# Reading a minibinder interface on a DUF218 protein

The target is a bacterial DUF218 domain-containing protein, possibly a single domain of it. Its site brings together the start of the chain, a loop leading into an internal helix, and a patch near the far end of the sequence. The binder is a 64-residue minibinder with two helices.

Target sequence: MTSTLKYAAILWEYLSEGRQHETCDLLVVCGSYDLRVCDYACELLRKGVAGHLLFTGNTGNWTRHLWDKTEAEVFARRALDLGILHEQFSLEKRATNFAENIAFTKEMFPQIKSATFLTKPNSIRRVKLTLPIQWPGLDAWVDAPSYCFPEQTSNQVGVLGLIDEMVGDVQRIMLYPEKGFQIGEELPKKVEAAWRHLIELGFKNHLTS

Starting binder: SEEDKIIYELIKKIAADAAAGLIRALLKAMEKYGVGEETEIELISIYEKAQKKTDDGFDAFAAR

Structure prediction before any mutation:
């Protein structure tokens, strides 16, 4: 693996570590550009991991320029095409970030005790860090479809676009605890060094001010 | 039809497997020749443009 992709893989491994699901009351499907998240959620529903799906999400950095429907609606259409019934899912169409994905789910389903949150592999760590702040006391797991970086990167964003996204994801892990959106985590030195190097190479399109 | 859905999913799987193989080959070539980071980024950009043309061809075929 070449130098740029070696640094990117360090971010990928850090961000995607620890995906897991358990039998739970609700499968919460975080919207994204990657329909494989939806396909995986439908698979888990069929296996009986939960009895119901929630598709949550309005738009994100990538989808605001791709679709005239919310992420939740696009995923729901995909689920219907895969044979999921209208009775098997609900829609949450307002959320524009993981904190809102979680908070609006809690608002709609205050009675549940457990949930598995499904997202892209590179969002696993951020969702895991956000859950304790936004929904204390929920028995929660965070999972994603299994695919390889860079070989199976979504063609919606490409490898270079995903690197930009991951650089932004790492920055948010560093910044969001000060804003109260998630719990804090010290970045491993290797991850921080890779992050800084990728920024120097120009991967900064998803950085916040 | 049910057969059309099966054929479409098969085509998607074949395309995904081919794309993964091509990326893997590109990675091996870039490492073998020791390309610098800026050349690496440029080669990936070229590959992604070519991949988009291939994906557009599959989309046009599937829409038939």
């Amino acid at each position: 693996m070449t130098s740029t992709l070696k640094y990117a893989a360090i971010l990928w491994e850090y961000l995607s570590e620890g995906r897991q699901h358990e039998t739970c009351d609700l499968l919460v499907v975080c919207g994204s550009y990657d329909l494989r998240v939806c396909d995986y959620a439908c698979e888990l529903l069929r296996k009986g991991v939960a009895g119901h799906l929630l598709f949550t999400g309005n738009t994100g950095n990538w989808t605001r320029h791709l679709w005239d429907k919310t992420e939740a609606e696009v995923f729901a259409r995909r689920a219907l095409d895969l044979g999921i019934l209208h009775e098997q899912f609900s829609l949450e169409k307002r959320a524009t970030n993981f904190a809102e994905n979680i908070a609006f789910t809690k608002e709609m389903f205050p009675q549940i005790k457990s949930a598995t949150f499904l997202t892209k592999p590179n969002s696993i760590r951020r969702v895991k860090l956000t859950l304790p702040i936004q929904w204390p006391g929920l028995d929660a797991w965070v999972d994603a479809p299994s695919y390889c970086f860079p070989e199976q990167t979504s063609n919606q964003v490409g490898v270079l676009g995903l690197i930009d996204e991951m650089v932004g994801d790492v920055q948010r892990i560093m910044l969001y605890p000060e804003k109260g959106f998630q719990i804090g985590e010290e970045l491993p030195k290797k991850v921080e060094a890779a992050w800084r190097h990728l920024i120097e190479l120009g991967f900064k399109n998803h950085l916040t001010s | 039809s049910e057969e059309d859905k099966i054929i479409y999913e098969l085509i998607k799987k074949i395309a995904a497997d081919a794309a993964a193989g091509l990326i893997r080959a590109l990675l091996k070539a870039m490492e073998k020749y020791g390309v610098g980071e800026e050349t690496e980024i440029e080669l990936i950009s070229i590959y992604e443009k070519a991949q988009k043309k291939t994906d557009d061809g599959f989309d046009a075929f599937a829409a038939r």

Every binding effect below is a prediction drawn from computed structures, and nothing has been measured.

At the start, the binder's first helix lies against target residues including Leu5, Pro150 and Glu151. Its second helix runs from the target's His197 and Leu201, past Thr4, Val159 and Leu160, to Asn155. Each mutant is made from the running best, initially the starting binder.

## 1. Glu37Asn

Does Glu37Asn weaken or strengthen the binder's predicted grip? It weakens it greatly, and the change is dropped.

Binder Glu37 hydrogen-bonds to the target's Ser3 and His197 and rests against Leu201. Asparagine is shorter and uncharged, so it may be unable to bridge these parts of the site. The mutant cannot be placed reliably on the target, which leaves its contacts unknown.

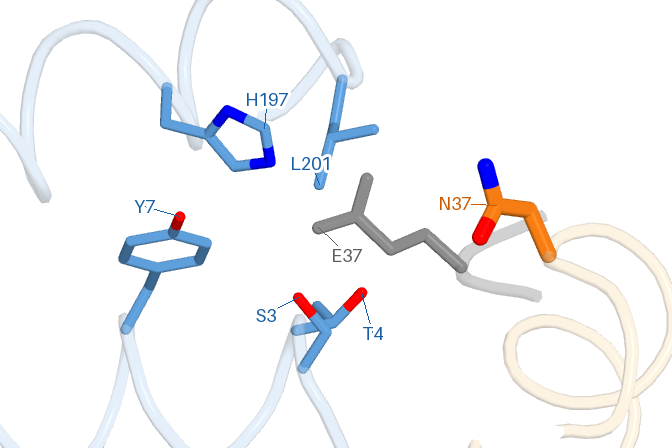
Glu37Asn is laid onto the earlier pose near target Ser3, Thr4 and His197, with the old side chain gray, the new one orange and target residues blue. The close-ups each come from a single predicted structure, whose polar contacts are dashed; the text counts only contacts that most of the models share.

## 2. Glu48Trp

What is the call on Glu48Trp: keep, cut or indifferent? Cut; predicted binding is far worse.

Binder Glu48 sits against target Gly158 and Val159 and hydrogen-bonds to the backbone of Val159 and Leu160. These begin a helix, where exposed backbone NH groups welcome a carboxylate. Tryptophan's bulky ring cannot accept those bonds, a likely reason why no dependable pose emerges.

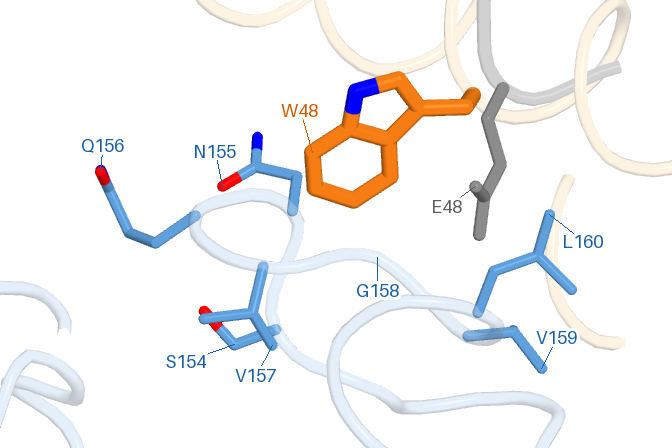
Glu48Trp is overlaid on the earlier pose beside target residues Ser154 through Leu160.

## 3. Glu48Asp

True or false: the Glu48Asp mutant and the running best are predicted to bind about equally? False; the mutant is predicted to bind far better and becomes the running best.

Binder Asp48 keeps the packing against target Gly158 and Val159 and the backbone bonds to Val159 and Leu160. Elsewhere, binder Gln51 gains contact with target Asn155, while binder Arg24 stops packing against target Glu151. Since position 48 has the same partners, the contacts alone do not explain so large a gain. The shorter side chain may cap the helix with less strain or less loss of freedom.

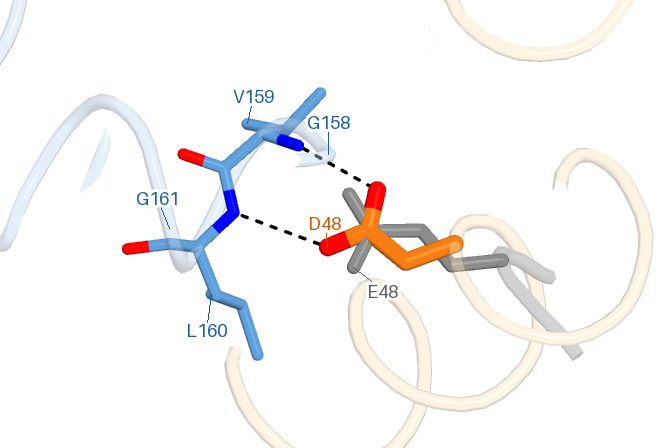
Glu48Asp is shown with target Gly158, Val159, Leu160 and Gly161.

## 4. Ile11Met and Leu27Ile

Do Ile11Met and Leu27Ile compromise predicted binding relative to the running best? No, they improve it, and both are carried forward.

Both lie in the binder's first helix. Position 11 has no lasting target contact before or after, and Ile27 meets target Leu5 and Pro150 just as leucine does. A subtler fit or better packing within the binder is possible, but the contacts reveal no cause, and neither change can be credited alone.

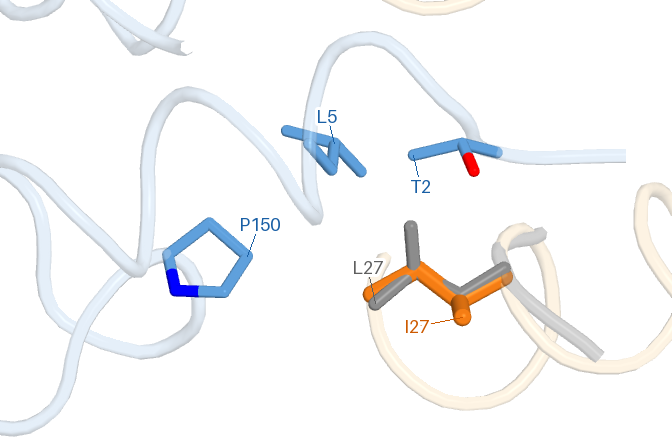
Leu27Ile is shown with target Thr2, Leu5 and Pro150.

## 5. Glu9Gln, Ile41Thr and Asp48Arg

Do Glu9Gln, Ile41Thr and Asp48Arg loosen or tighten the modeled grip? They loosen it sharply, so the running best stands.

Binder Glu9 only grazes target Arg78, but Ile41 nestles against target Thr4, Leu160 and Phe203, and Asp48 caps the internal helix. Threonine offers less hydrophobic surface, and arginine brings positive charge to a helix end that prefers negative. Either could hurt, but the changes come together and give no trustworthy pose.

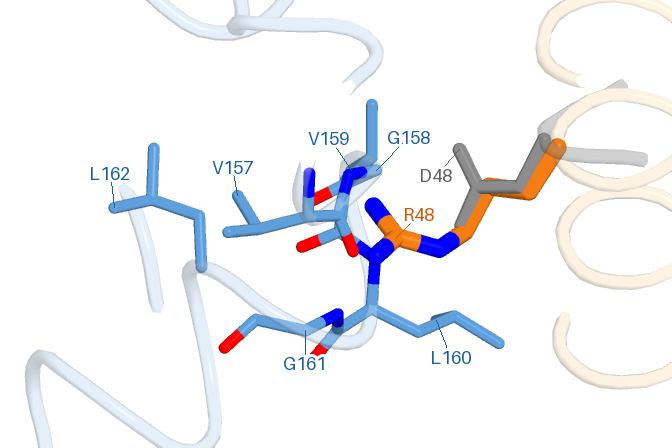
Asp48Arg is laid onto the earlier pose near target residues Val157 through Leu162.

## 6. Glu40Arg

Keep, cut or indifferent: which fits Glu40Arg? Cut; computed binding falls steeply.

Glu40, in the binder's second helix, hydrogen-bonds to the target's Thr4 side chain and the backbone of Thr4 and Leu5. Here too an acid sits at the start of a target helix. Arg40 loses these bonds and merely leans on target Thr2, probably because it cannot accept hydrogen bonds. Binder Glu37 also loses target His197, and binder Ile23 loses target Pro150.

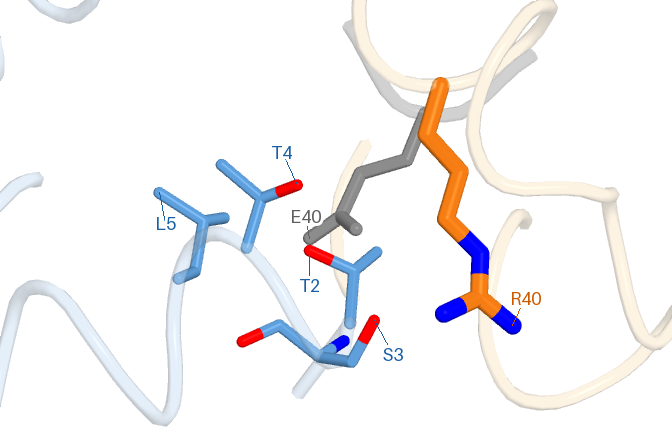
Glu40Arg is shown with target Thr2, Ser3, Thr4 and Leu5.

## 7. Asp55His

True or false: the Asp55His mutant should bind about as well as the running best? True, by prediction, and the running best stays.

Binder Asp55, late in the second helix, touches and hydrogen-bonds to target Asn155. Histidine still touches Asn155 but bonds to target Gln156 instead, while binder Ile23 slips off target Pro150. Trading one polar loop partner for another appears to be an even exchange.

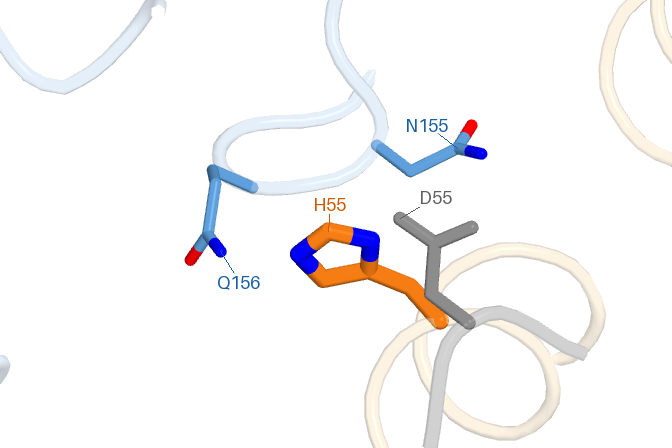
Asp55His is shown with target Asn155 and Gln156.

## 8. Glu37Ser, Ser45Val and Asp48Ser

Do Glu37Ser, Ser45Val and Asp48Ser compromise predicted binding? Yes, severely, and none is kept.

In the running best, binder Glu37 hydrogen-bonds to target Thr4 and His197, Asp48 holds the backbone of target Val159 and Leu160, and Ser45 only brushes Leu160. Serine lacks the charge and reach of either acid. That plausibly explains why the mutant has no reliable placement, though valine's share is unknown.

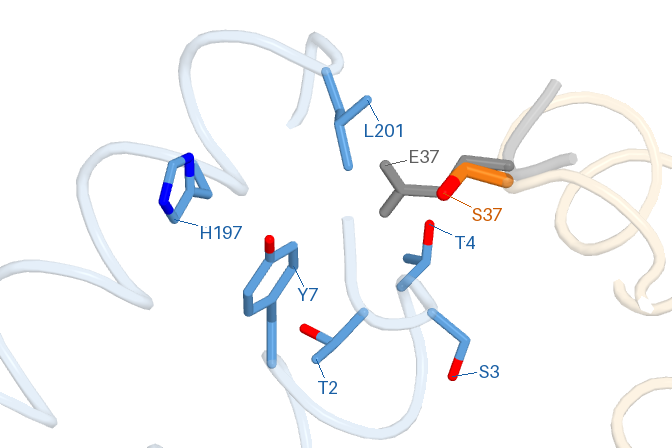
Glu37Ser is shown with target Ser3, Thr4, His197 and Leu201.

## 9. Glu37Arg and Ser45Gln

Is the predicted grip weaker or stronger with Glu37Arg and Ser45Gln? Much weaker, and the pair is dropped.

The binder shifts on the target. Its Arg37 leaves the target's His197 patch for Glu151, Thr153 and Val159, hydrogen-bonding to Asn155 and the backbone of Thr153 and Ser154. Binder Gln45 meets target Thr2. Meanwhile binder Ile27 and Ile41 lose target Pro150 and Leu160, respectively. The new contacts apparently cannot repay the loss of the original arrangement.

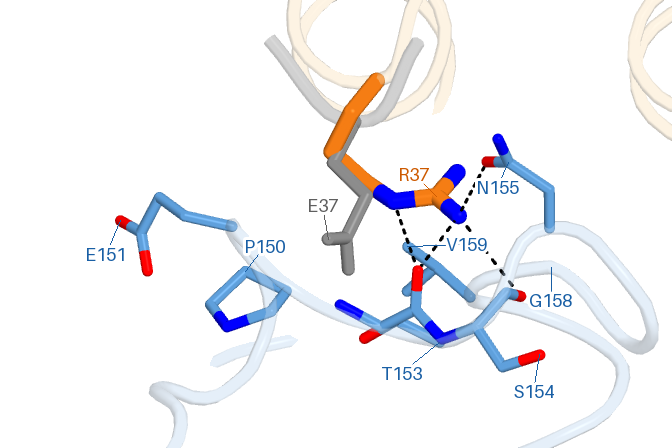
Glu37Arg is shown near target Glu151, Thr153, Ser154 and Asn155, with the old binder laid onto the new pose.

## 10. Glu9Gly, Glu31Arg and Ile44Arg

What is the call on Glu9Gly, Glu31Arg and Ile44Arg: keep, cut or indifferent? Cut; expected binding is far poorer.

Binder Glu9 and Glu31 only skim target Arg78 and Lys6, respectively, whereas Ile44 sits among target Leu5, Val159 and Leu160. Burying arginine there is probably costly, and glycine may destabilize the binder's first helix. No convincing pose is available, and the effects cannot be separated.

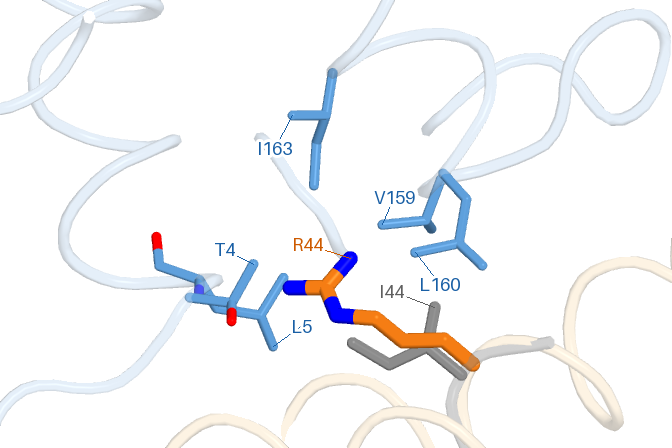
Ile44Arg is overlaid on the earlier pose among target Leu5, Val159, Leu160 and Ile163.

## 11. Ala20His and Asp48Met

True or false: Ala20His with Asp48Met leaves predicted binding about equal? False; it is far worse, and the running best stands.

Binder Ala20 lies against target Glu151, where histidine may be crowded. Methionine at binder position 48 has no carboxylate to offer the backbone of target Val159 and Leu160. Lost capping would fit the earlier mutants, but the pose is uncertain and either change could contribute.

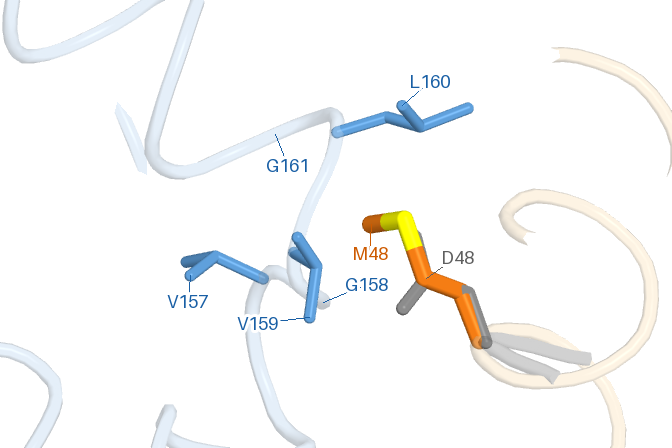
Asp48Met is laid onto the earlier pose beside target residues Val157 through Gly161.

## 12. Gln51Val

Does Gln51Val compromise modeled binding? No, it roughly matches the running best, which stays in place.

Glutamine and valine at this second-helix position both rest against target Asn155. The contact therefore seems not to need glutamine's amide.

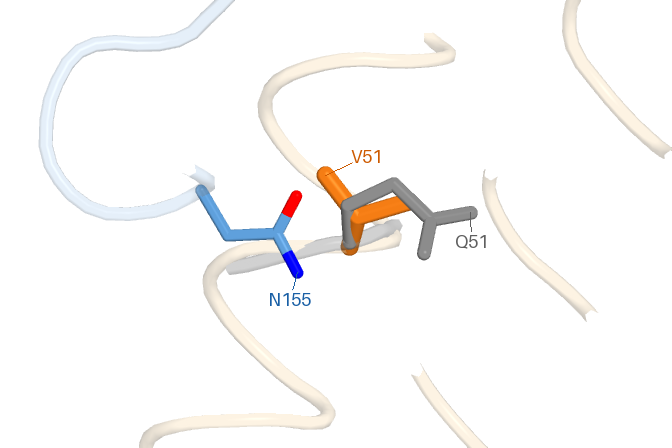
Gln51Val is shown with target Asn155.

## 13. Lys52Ala

Does Lys52Ala weaken or strengthen the predicted grip? Neither; it is essentially unchanged, and the change is not adopted.

Binder Lys52 hardly reaches target Asn155 and Gln156, and alanine makes no persistent contact, so the lysine probably contributes little. Binder Ile23 again loses target Pro150, without evident cost.

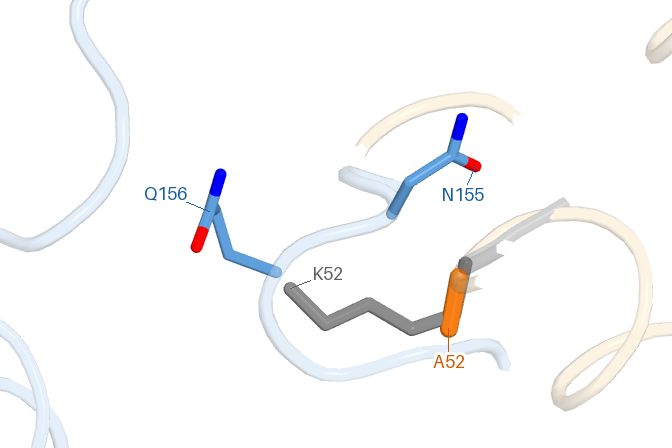
Lys52Ala is shown with target Asn155 and Gln156.

## 14. Ile44Leu

Keep, cut or indifferent: where does Ile44Leu fall? Indifferent; predicted binding is flat, and the binder retains Ile44.

Leucine contacts the same target residues, Leu5, Val159 and Leu160. This nonpolar patch appears to accept either branching pattern in a hydrophobic side chain of this size.

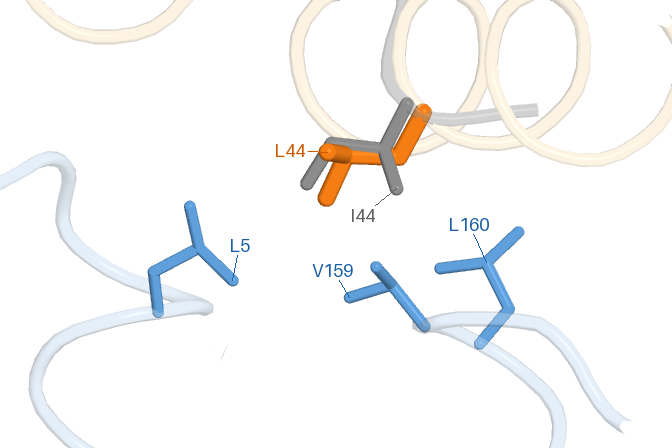
Ile44Leu is shown with target Leu5, Val159 and Leu160.

## 15. Glu37Gly, Ile41Val and Ile44Glu

True or false: a mutant with Glu37Gly, Ile41Val and Ile44Glu is expected to match the running best? False; its predicted binding is much worse, and it is set aside.

Glycine removes the binder side chain that bonds to target Thr4 and His197. Valine trims the one against target Leu160 and Phe203, and glutamate puts a charge where Ile44 meets nonpolar target residues. Each is a plausible liability, but none is isolated and no firm pose results.

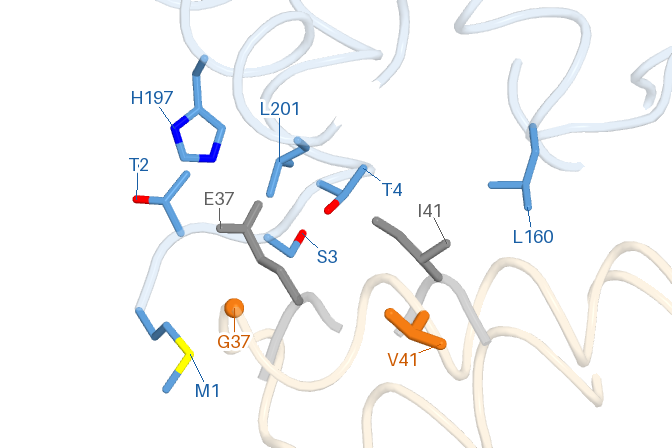
Glu37Gly and Ile41Val are overlaid on the earlier pose near target Thr4, Leu160, His197 and Leu201.

## 16. Ala19Ser and Ala20Arg

Do Ala19Ser and Ala20Arg compromise computed binding? Yes, they reduce it, and neither is kept.

Binder position 19 loses its faint touch on target Glu151. Arg20 lies against target Glu151 and Gln152 but forms no salt bridge, and binder Ile23 loses target Pro150. Arginine may be too bulky here, or serine may support the helix less well than alanine.

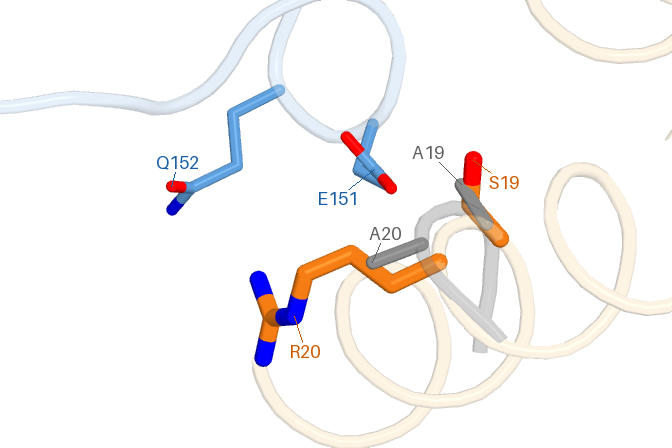
Ala20Arg and Ala19Ser are shown with target Glu151 and Gln152.

## 17. Gln51Val, Asp55His and Phe61Trp

Do Gln51Val, Asp55His and Phe61Trp weaken or strengthen the predicted grip? They strengthen it, and this mutant becomes the running best.

Binder Val51 only grazes target Asn155, and His55 rests against it without aspartate's hydrogen bond. Binder position 61 has no sustained target contact before or after, and binder Tyr47 loses target Val159. These contacts do not explain the gain. Gln51Val and Asp55His are each neutral alone, so the benefit could come from Phe61Trp or from the combination.

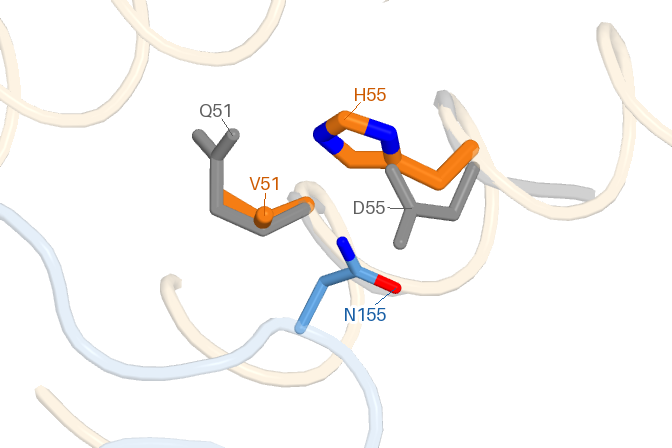
Asp55His and Gln51Val are shown with target Asn155.

## What the target wants

Mutant 17 is the best overall, carrying Ile11Met, Leu27Ile, Glu48Asp, Gln51Val, Asp55His and Phe61Trp. It is predicted to bind far better than the start, with a confidently modeled interface.

Final binder: SEEDKIIYELMKKIAADAAAGLIRALIKAMEKYGVGEETEIELISIYDKAVKKTHDGFDAWAAR

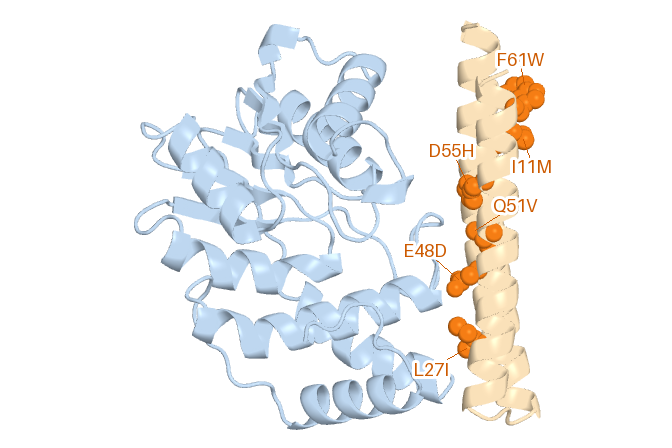
The final complex shows the target in pale blue and the binder in pale orange, with side chains that differ from the start as orange spheres.

The predictions favor a second helix with acids flanking a hydrophobic center. Binder Glu37 reaches target Ser3 and His197, Glu40 caps the target backbone at Thr4 and Leu5, and position 48 caps it at Val159 and Leu160, where aspartate does far better than glutamate. Between them, binder Ile41 covers target Leu160 and Phe203, and either isoleucine or leucine at 44 covers target Leu5, Val159 and Leu160.

On the first helix, the favored designs have a branched hydrophobic residue at 27 and alanine at 20, although these positions, like 41, are varied only alongside others. Binder positions 51, 52 and 55 tolerate the single changes tried.

The predictions argue against replacing the acids at 37 or 48 with neutral or positive side chains, or reversing the charge at 40. On the less direct evidence of combined changes, they also disfavor charge at 44, smaller side chains at 41 and bulk at 20.